Biochemist: A phenylalanine on a strand, with a tryptophan nearby, marks this site on a DUF6888 domain-containing protein from Cyanobacteriota.

The target sequence is: MEETAINPTNEQAQACLRVCQMLSNGLRDIHLFRYNPQKGYAYILAGDDLEVIVTSSGEWRFIDESEI

The starting minibinder, 79 residues long, is: HPLPGESPAEQQRREAARAAELIAVLVEWLRLKAAGSPEARRALRRIYRMANEIQREFADSDTMTLFLFRFASFVKANQ

In silico complex, binder last:
């Protein structure tokens, strides 16, 4: 059963901060952050095209083109 | 994550080996892309799958995380 997650989990929030810190520290600016409460994931766009998803467990992964 | 009983030096060697595997797939992708091969798209998917595998394998390693962000940036610049 799908749950709506109004707020990110603590693990997710910490992972988002770590990802943004490491990307923005000399590599790429963070252009967009969006949290999807329906899916429970955070989306991070670094620069124009580098996309990362952070799951509710605080795991993160790169999005490839086939995941749209 | 270190394996049970793995020393820091052993983990660094395992990290380097996995990074080398990912670079080999990158080189193959670039070759296929330059040749106009329809297999280039499948090679690119393999790159992302392997990068995400490596990220999970070495989630606690700042060195590997930085490598993966730099690697992914290079891949995006060449897509």
């Amino acid at each position: 059963m799908e749950e709506t997650a109004i707020n990110p989990t603590n693990e997710q929030a910490q992972a988002c901060l770590r990802v943004c810190q490491m990307l923005s520290n000399g590599l790429r600016d963070i252009h967009l952050f969006r949290y999807n409460p329906q899916k429970g994931y955070a989306y991070i766009l670094a620069g124009d095209d580098l996309e990362v998803i952070v799951t509710s467990s605080g795991e993160w992964r790169f999005i490839d083109e086939s995941e749209i | 994550h270190p394996l049970p009983g793995e020393s820091p030096a052993e983990q660094q060697r395992r990290e380097a080996a996995r990074a080398a595997e990912l670079i080999a797939v990158l080189v193959e992708w670039l070759r296929l892309k330059a040749a106009g091969s329809p297999e280039a798209r499948r090679a690119l998917r393999r790159i992302y799958r392997m990068a995400n595998e490596i990220q999970r394998e070495f989630a606690d390693s700042d060195t590997m995380t930085l490598f993966l962000f730099r690697f992914a940036s290079f891949v995006k610049a060449n897509q």

How do they meet?

Structural biologist: Binder helices 2 and 3 lie over that phenylalanine, target F62, and its neighbour W60, while helix 3 also meets a target helix carrying R18 and M22. All structures and binding outcomes here are computed predictions, not measurements.

Biochemist: What do A72S and K76R do in binder helix 3?

Structural biologist: Together they are predicted to be strongly deleterious. A72 rests against target F62, and K76 lies along target D49 and L50, hydrogen bonding to the D49 backbone. The new design has no reliable placement, so neither replacement can be singled out.

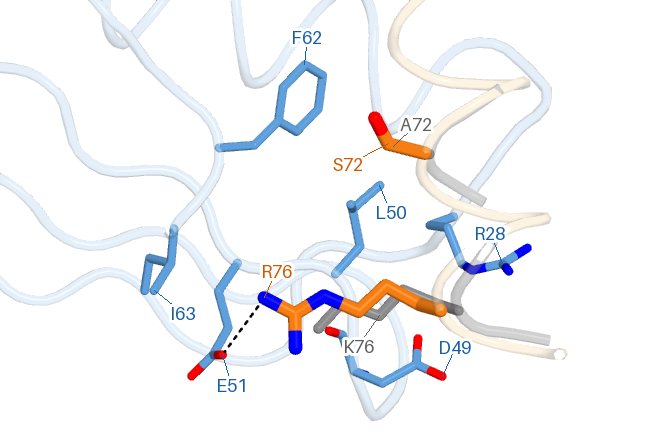
K76R and A72S near target D49, L50 and F62, with old side chains gray, new ones orange and target residues blue. In every panel, a dashed line is a polar contact in that particular model; the discussion ignores those that don't recur across predictions.

Biochemist: And L44M, in helix 2?

Structural biologist: The predicted effect is negative. Leucine and methionine both merely graze target E65. Binder Q79 loses its hydrogen bond to E65, but the contacts at position 44 explain little.

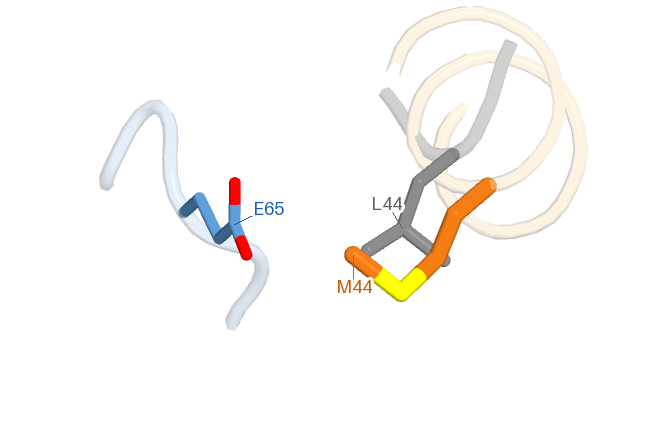
L44M beside target E65.

Biochemist: What about L44R with L68P?

Structural biologist: That design is predicted to bind far more weakly, and its position is uncertain. L44 is peripheral, whereas L68 sits against target F62. Proline may disrupt helix 3 there, though the arginine could also contribute.

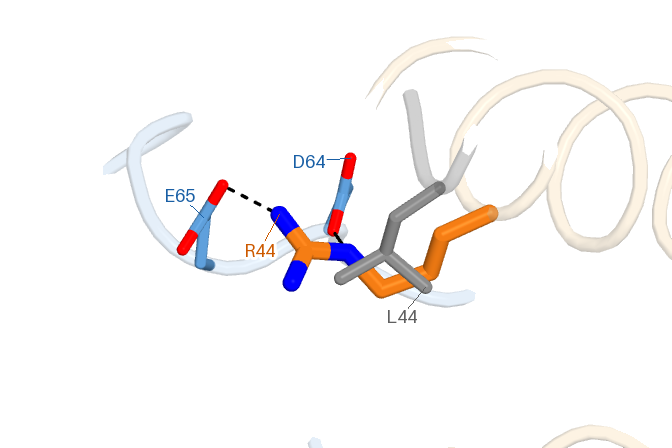
L44R near target D64 and E65.

Biochemist: How do D62P and R70L fare in helix 3?

Structural biologist: They are predicted to be very harmful. Binder D62 forms a salt bridge with target R18 and touches M22, while binder R70 leans on target L27. No dependable arrangement emerges afterwards. Removing the charge that pairs with R18 is one plausible cause.

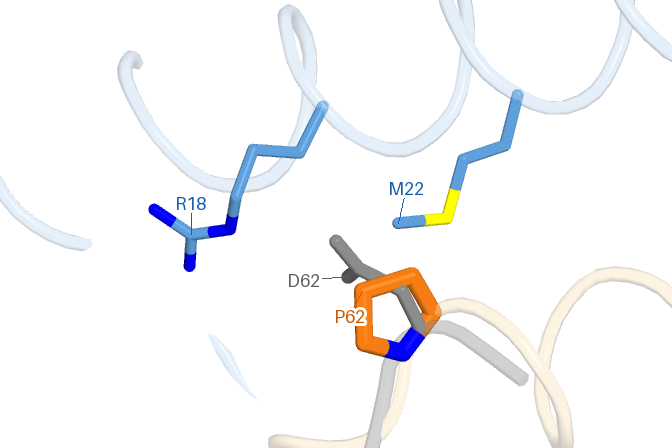
D62P with target R18 and M22.

Biochemist: And N52Q in helix 2, with Q79H at the binder's tail?

Structural biologist: These are predicted to weaken binding. N52 touches target R61 and F62 and hydrogen bonds to the F62 backbone. Glutamine keeps only the R61 contact, perhaps being too long for that bond. H79 gives up the hydrogen bond to target E65. Gains elsewhere, including a salt bridge from binder R56 to target E59, apparently don't compensate.

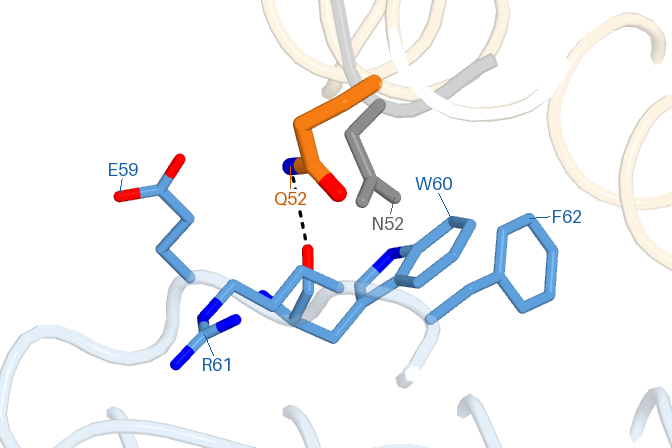
N52Q beside target W60, R61 and F62.

Biochemist: What about A24G in helix 1 and A59P in the loop before helix 3?

Structural biologist: The pair is predicted to be beneficial, giving a new best design so far. Position 24 has no lasting target contact either way. A59 only brushes target R18, but the P59 backbone hydrogen bonds to it, perhaps because proline stiffens the loop. Binder L68 also gains target W60, while the bond from binder Q79 to target E65 goes. The contacts point to proline without isolating it.

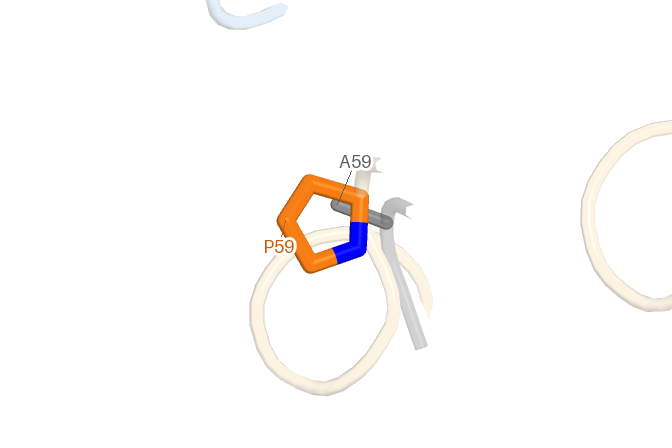
A59P, with no target residue close enough to be drawn.

Biochemist: With both carried forward, what does Y48H do?

Structural biologist: It is predicted to be harmful. From helix 2, tyrosine lies against target F62 and D64. Histidine keeps D64 but trades F62 for E67, and binder R45 leaves target S66. The smaller, more polar ring probably covers the phenylalanine less well.

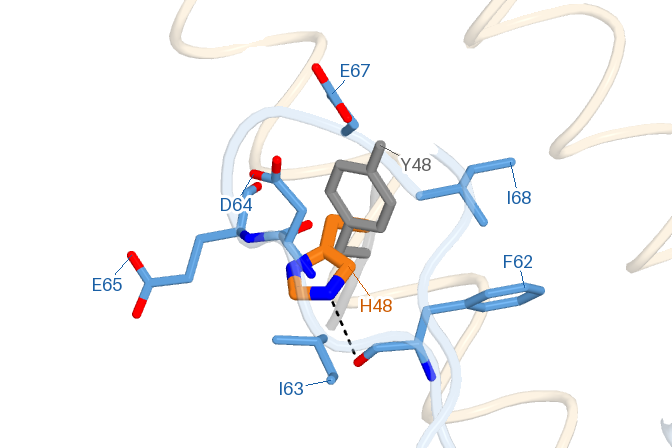
Y48H among target F62, D64 and E67.

Biochemist: And the charge reversal R70D?

Structural biologist: It is predicted to strengthen binding, and is kept. Arginine touches target L27, whereas aspartate forms a salt bridge with the adjacent R28, so attraction likely replaces repulsion. Binder L66, F69 and S73 gain contacts with target M22, L50 and D48 respectively, although binder R45, A51 and L68 lose some packing.

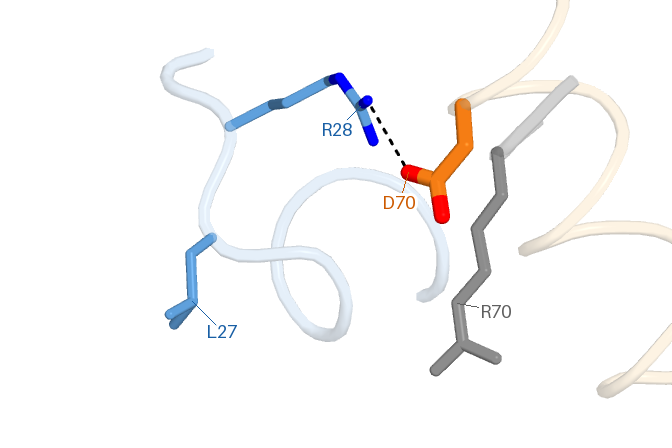
R70D beside target L27 and R28.

Biochemist: What happens with D62P and S73I?

Structural biologist: The predicted effect is strongly negative. D62 pairs with target R18, and S73 hydrogen bonds to target R28 and D48. Neither new side chain can make those polar interactions, but without a trustworthy placement that explanation remains tentative.

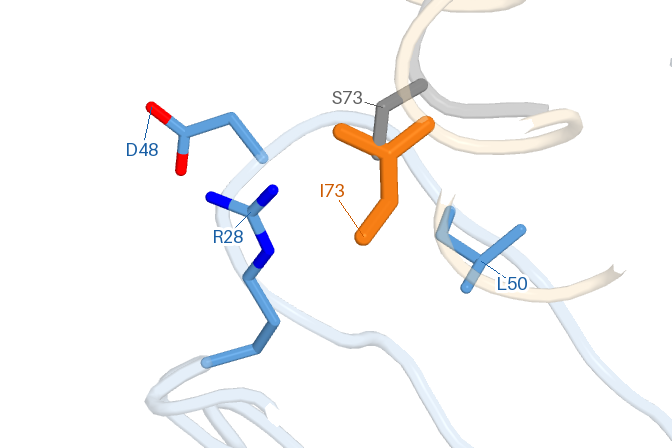
S73I near target R28, D48 and L50.

Biochemist: How about R41Y and R56H, in helix 2?

Structural biologist: They are predicted to be neutral, and aren't kept. Y41 reaches target S66, where arginine has no stable contact. R56 skims target E59, while H56 hydrogen bonds to the target's W60 backbone. Added contacts need not improve a design.

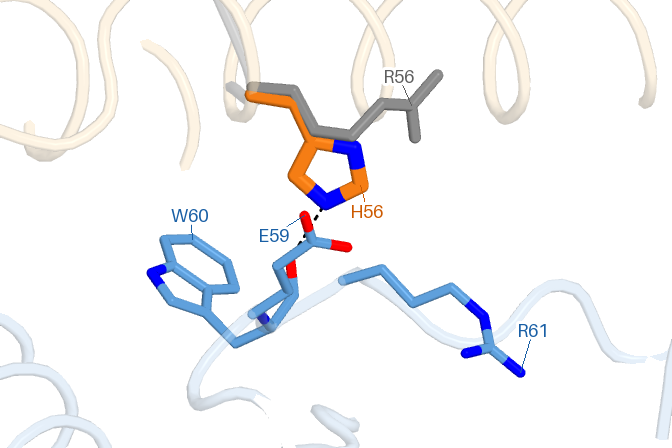
R56H alongside target E59, W60 and R61.

Biochemist: And Q55I in helix 2, with A72V in helix 3?

Structural biologist: This design is predicted to bind more tightly, and becomes the best design so far. I55 keeps glutamine's contact with target W60 and adds F62. V72 keeps alanine's contact with target F62 and adds L50. Binder K76 regains target L50 and the D49 backbone, while binder S73 loses its bond to target D48. The branched, nonpolar side chains probably fit this hydrophobic patch better, though their separate shares are unknown.

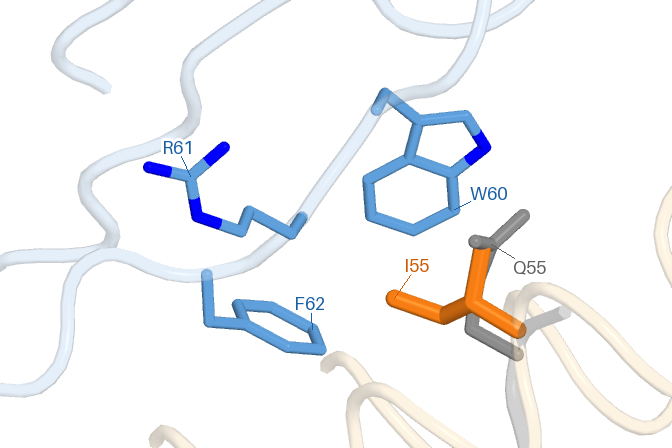
Q55I with target W60, R61 and F62.

Biochemist: What do R56K and D62W do to that?

Structural biologist: They are predicted to weaken binding greatly. Lysine, like arginine, hardly reaches target E59. Tryptophan lies against target Q21, M22 and N25 but forfeits the R18 salt bridge. Binder T65 also loses its hydrogen bond to R18, and binder L66 leaves M22. Bulk seems a poor substitute for charge here.

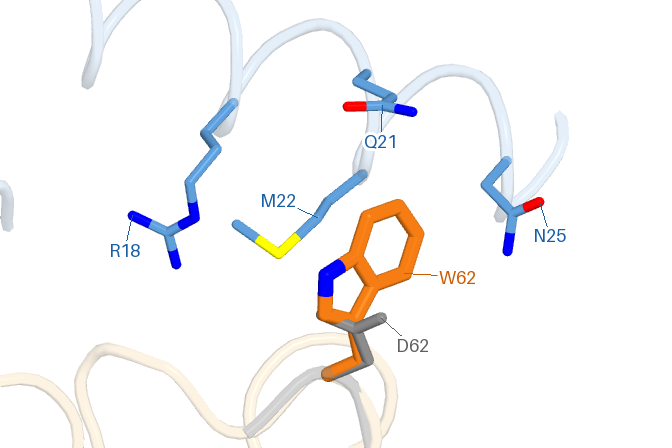
D62W among target R18, Q21, M22 and N25.

Biochemist: And D60S, in the binder's loop?

Structural biologist: It is predicted to be harmless but no help, so D60 stays. Both residues only graze target R18, suggesting that this charge matters little.

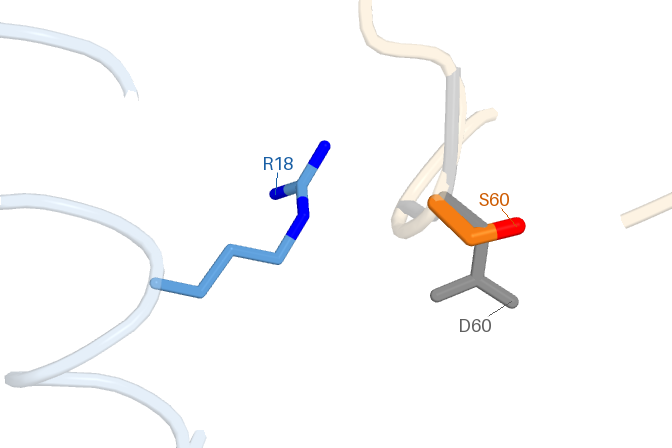
D60S near target R18.

Biochemist: What about I55R and V72M?

Structural biologist: Those are predicted to be deleterious. R55 gains a salt bridge to target E59 and a hydrogen bond to the W60 backbone, but loses F62. M72 keeps target F62 and loses L50. Binder T65 and K76 also lose their bonds to target R18 and D49. The new polar contacts apparently cannot make up for a poorer fit.

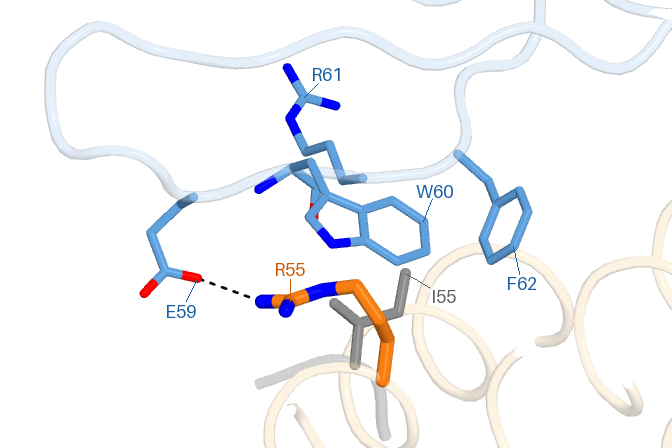
I55R beside target E59, W60 and F62.

Biochemist: How do N52F and D70L fare?

Structural biologist: The predicted effect is sharply negative. The binder sits differently, with F52 against target V19, M22, L23, L27, W60 and F62. Asparagine's bond to the F62 backbone is gone, as is aspartate's salt bridge to target R28, and L70 makes no sustained contact. Either loss could matter.

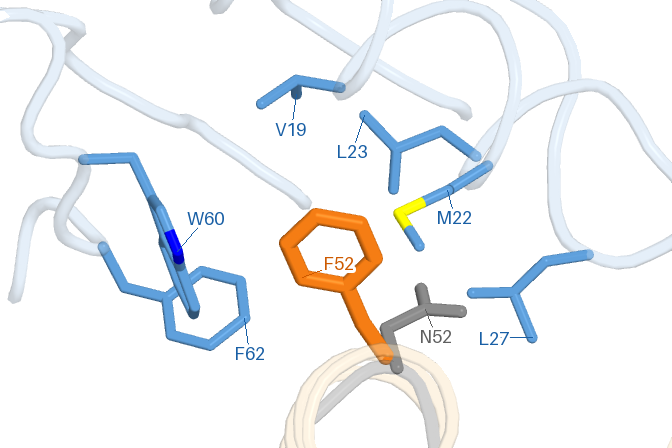
N52F among target M22, L23, W60 and F62, with the old binder laid onto the new pose.

Biochemist: And N52F with F69Y?

Structural biologist: That pair is predicted to be very harmful too. From helix 3, F69 nestles among target M22, L23, L50, W60 and F62. The binder shifts again, leaving Y69 without a steady partner while F52 takes much of that pocket. N52F is common to both shifts and may drive them, so tyrosine's own effect is unclear.

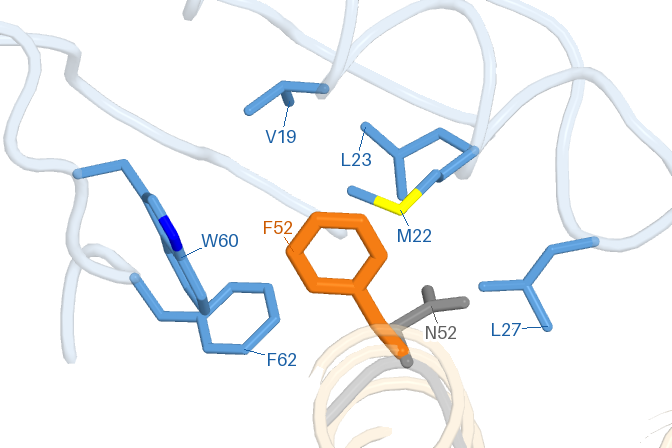
N52F near target M22, L27, W60 and F62, with the old binder superimposed on the new pose.

Biochemist: What about R45S in helix 2, with D62V?

Structural biologist: The design is predicted to bind more weakly. S45 hydrogen bonds to target S66, which arginine only brushes. V62 keeps target M22 but cannot pair with R18, and binder T65 loses its R18 bond too. Every design replacing D62 fares worse, suggesting that the salt bridge matters, though none changes it alone.

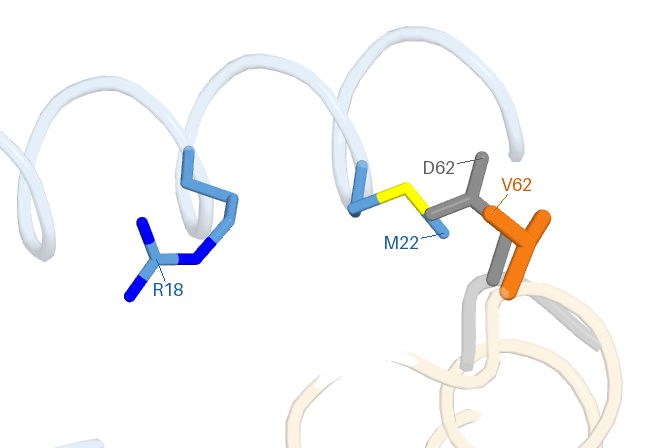
D62V with target R18 and M22.

Biochemist: Which design is best overall?

Structural biologist: The one carrying A24G, Q55I, A59P, R70D and A72V. It is predicted to bind far more tightly than the start, with a confidently modelled interface.

Its sequence is: HPLPGESPAEQQRREAARAAELIGVLVEWLRLKAAGSPEARRALRRIYRMANEIIREFPDSDTMTLFLFDFVSFVKANQ

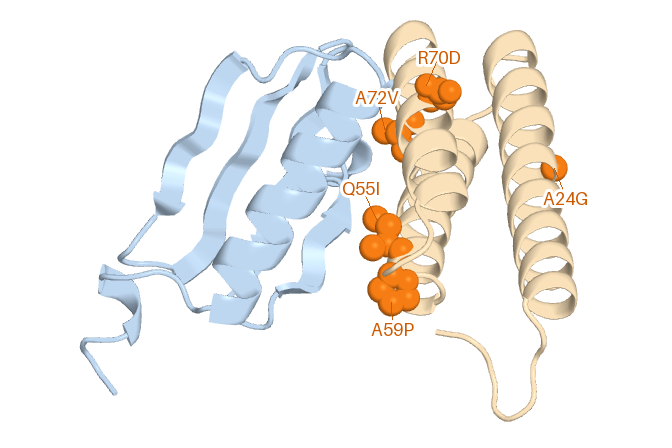
The whole final complex, with the target pale blue, the binder pale orange and side chains that differ from the start as orange spheres.

Biochemist: So what does this target want from a binder?

Structural biologist: The predictions favor a hydrophobic centre over target M22, L50, W60 and F62, supplied by the binder's aromatic Y48 and F69 and aliphatic I55, L68 and V72. Around it, they favor acidic residues at binder positions 62 and 70 facing target R18 and R28, supported by hydrogen bonds from binder T65, S73 and the P59 backbone. Binder N52 and K76 offer polar side chains to the target's backbone. The predictions disfavor designs that put proline in helix 3, enlarge position 52, shrink the ring at 48, remove the acid at 62, or trade central nonpolar packing for polar contacts at the edge.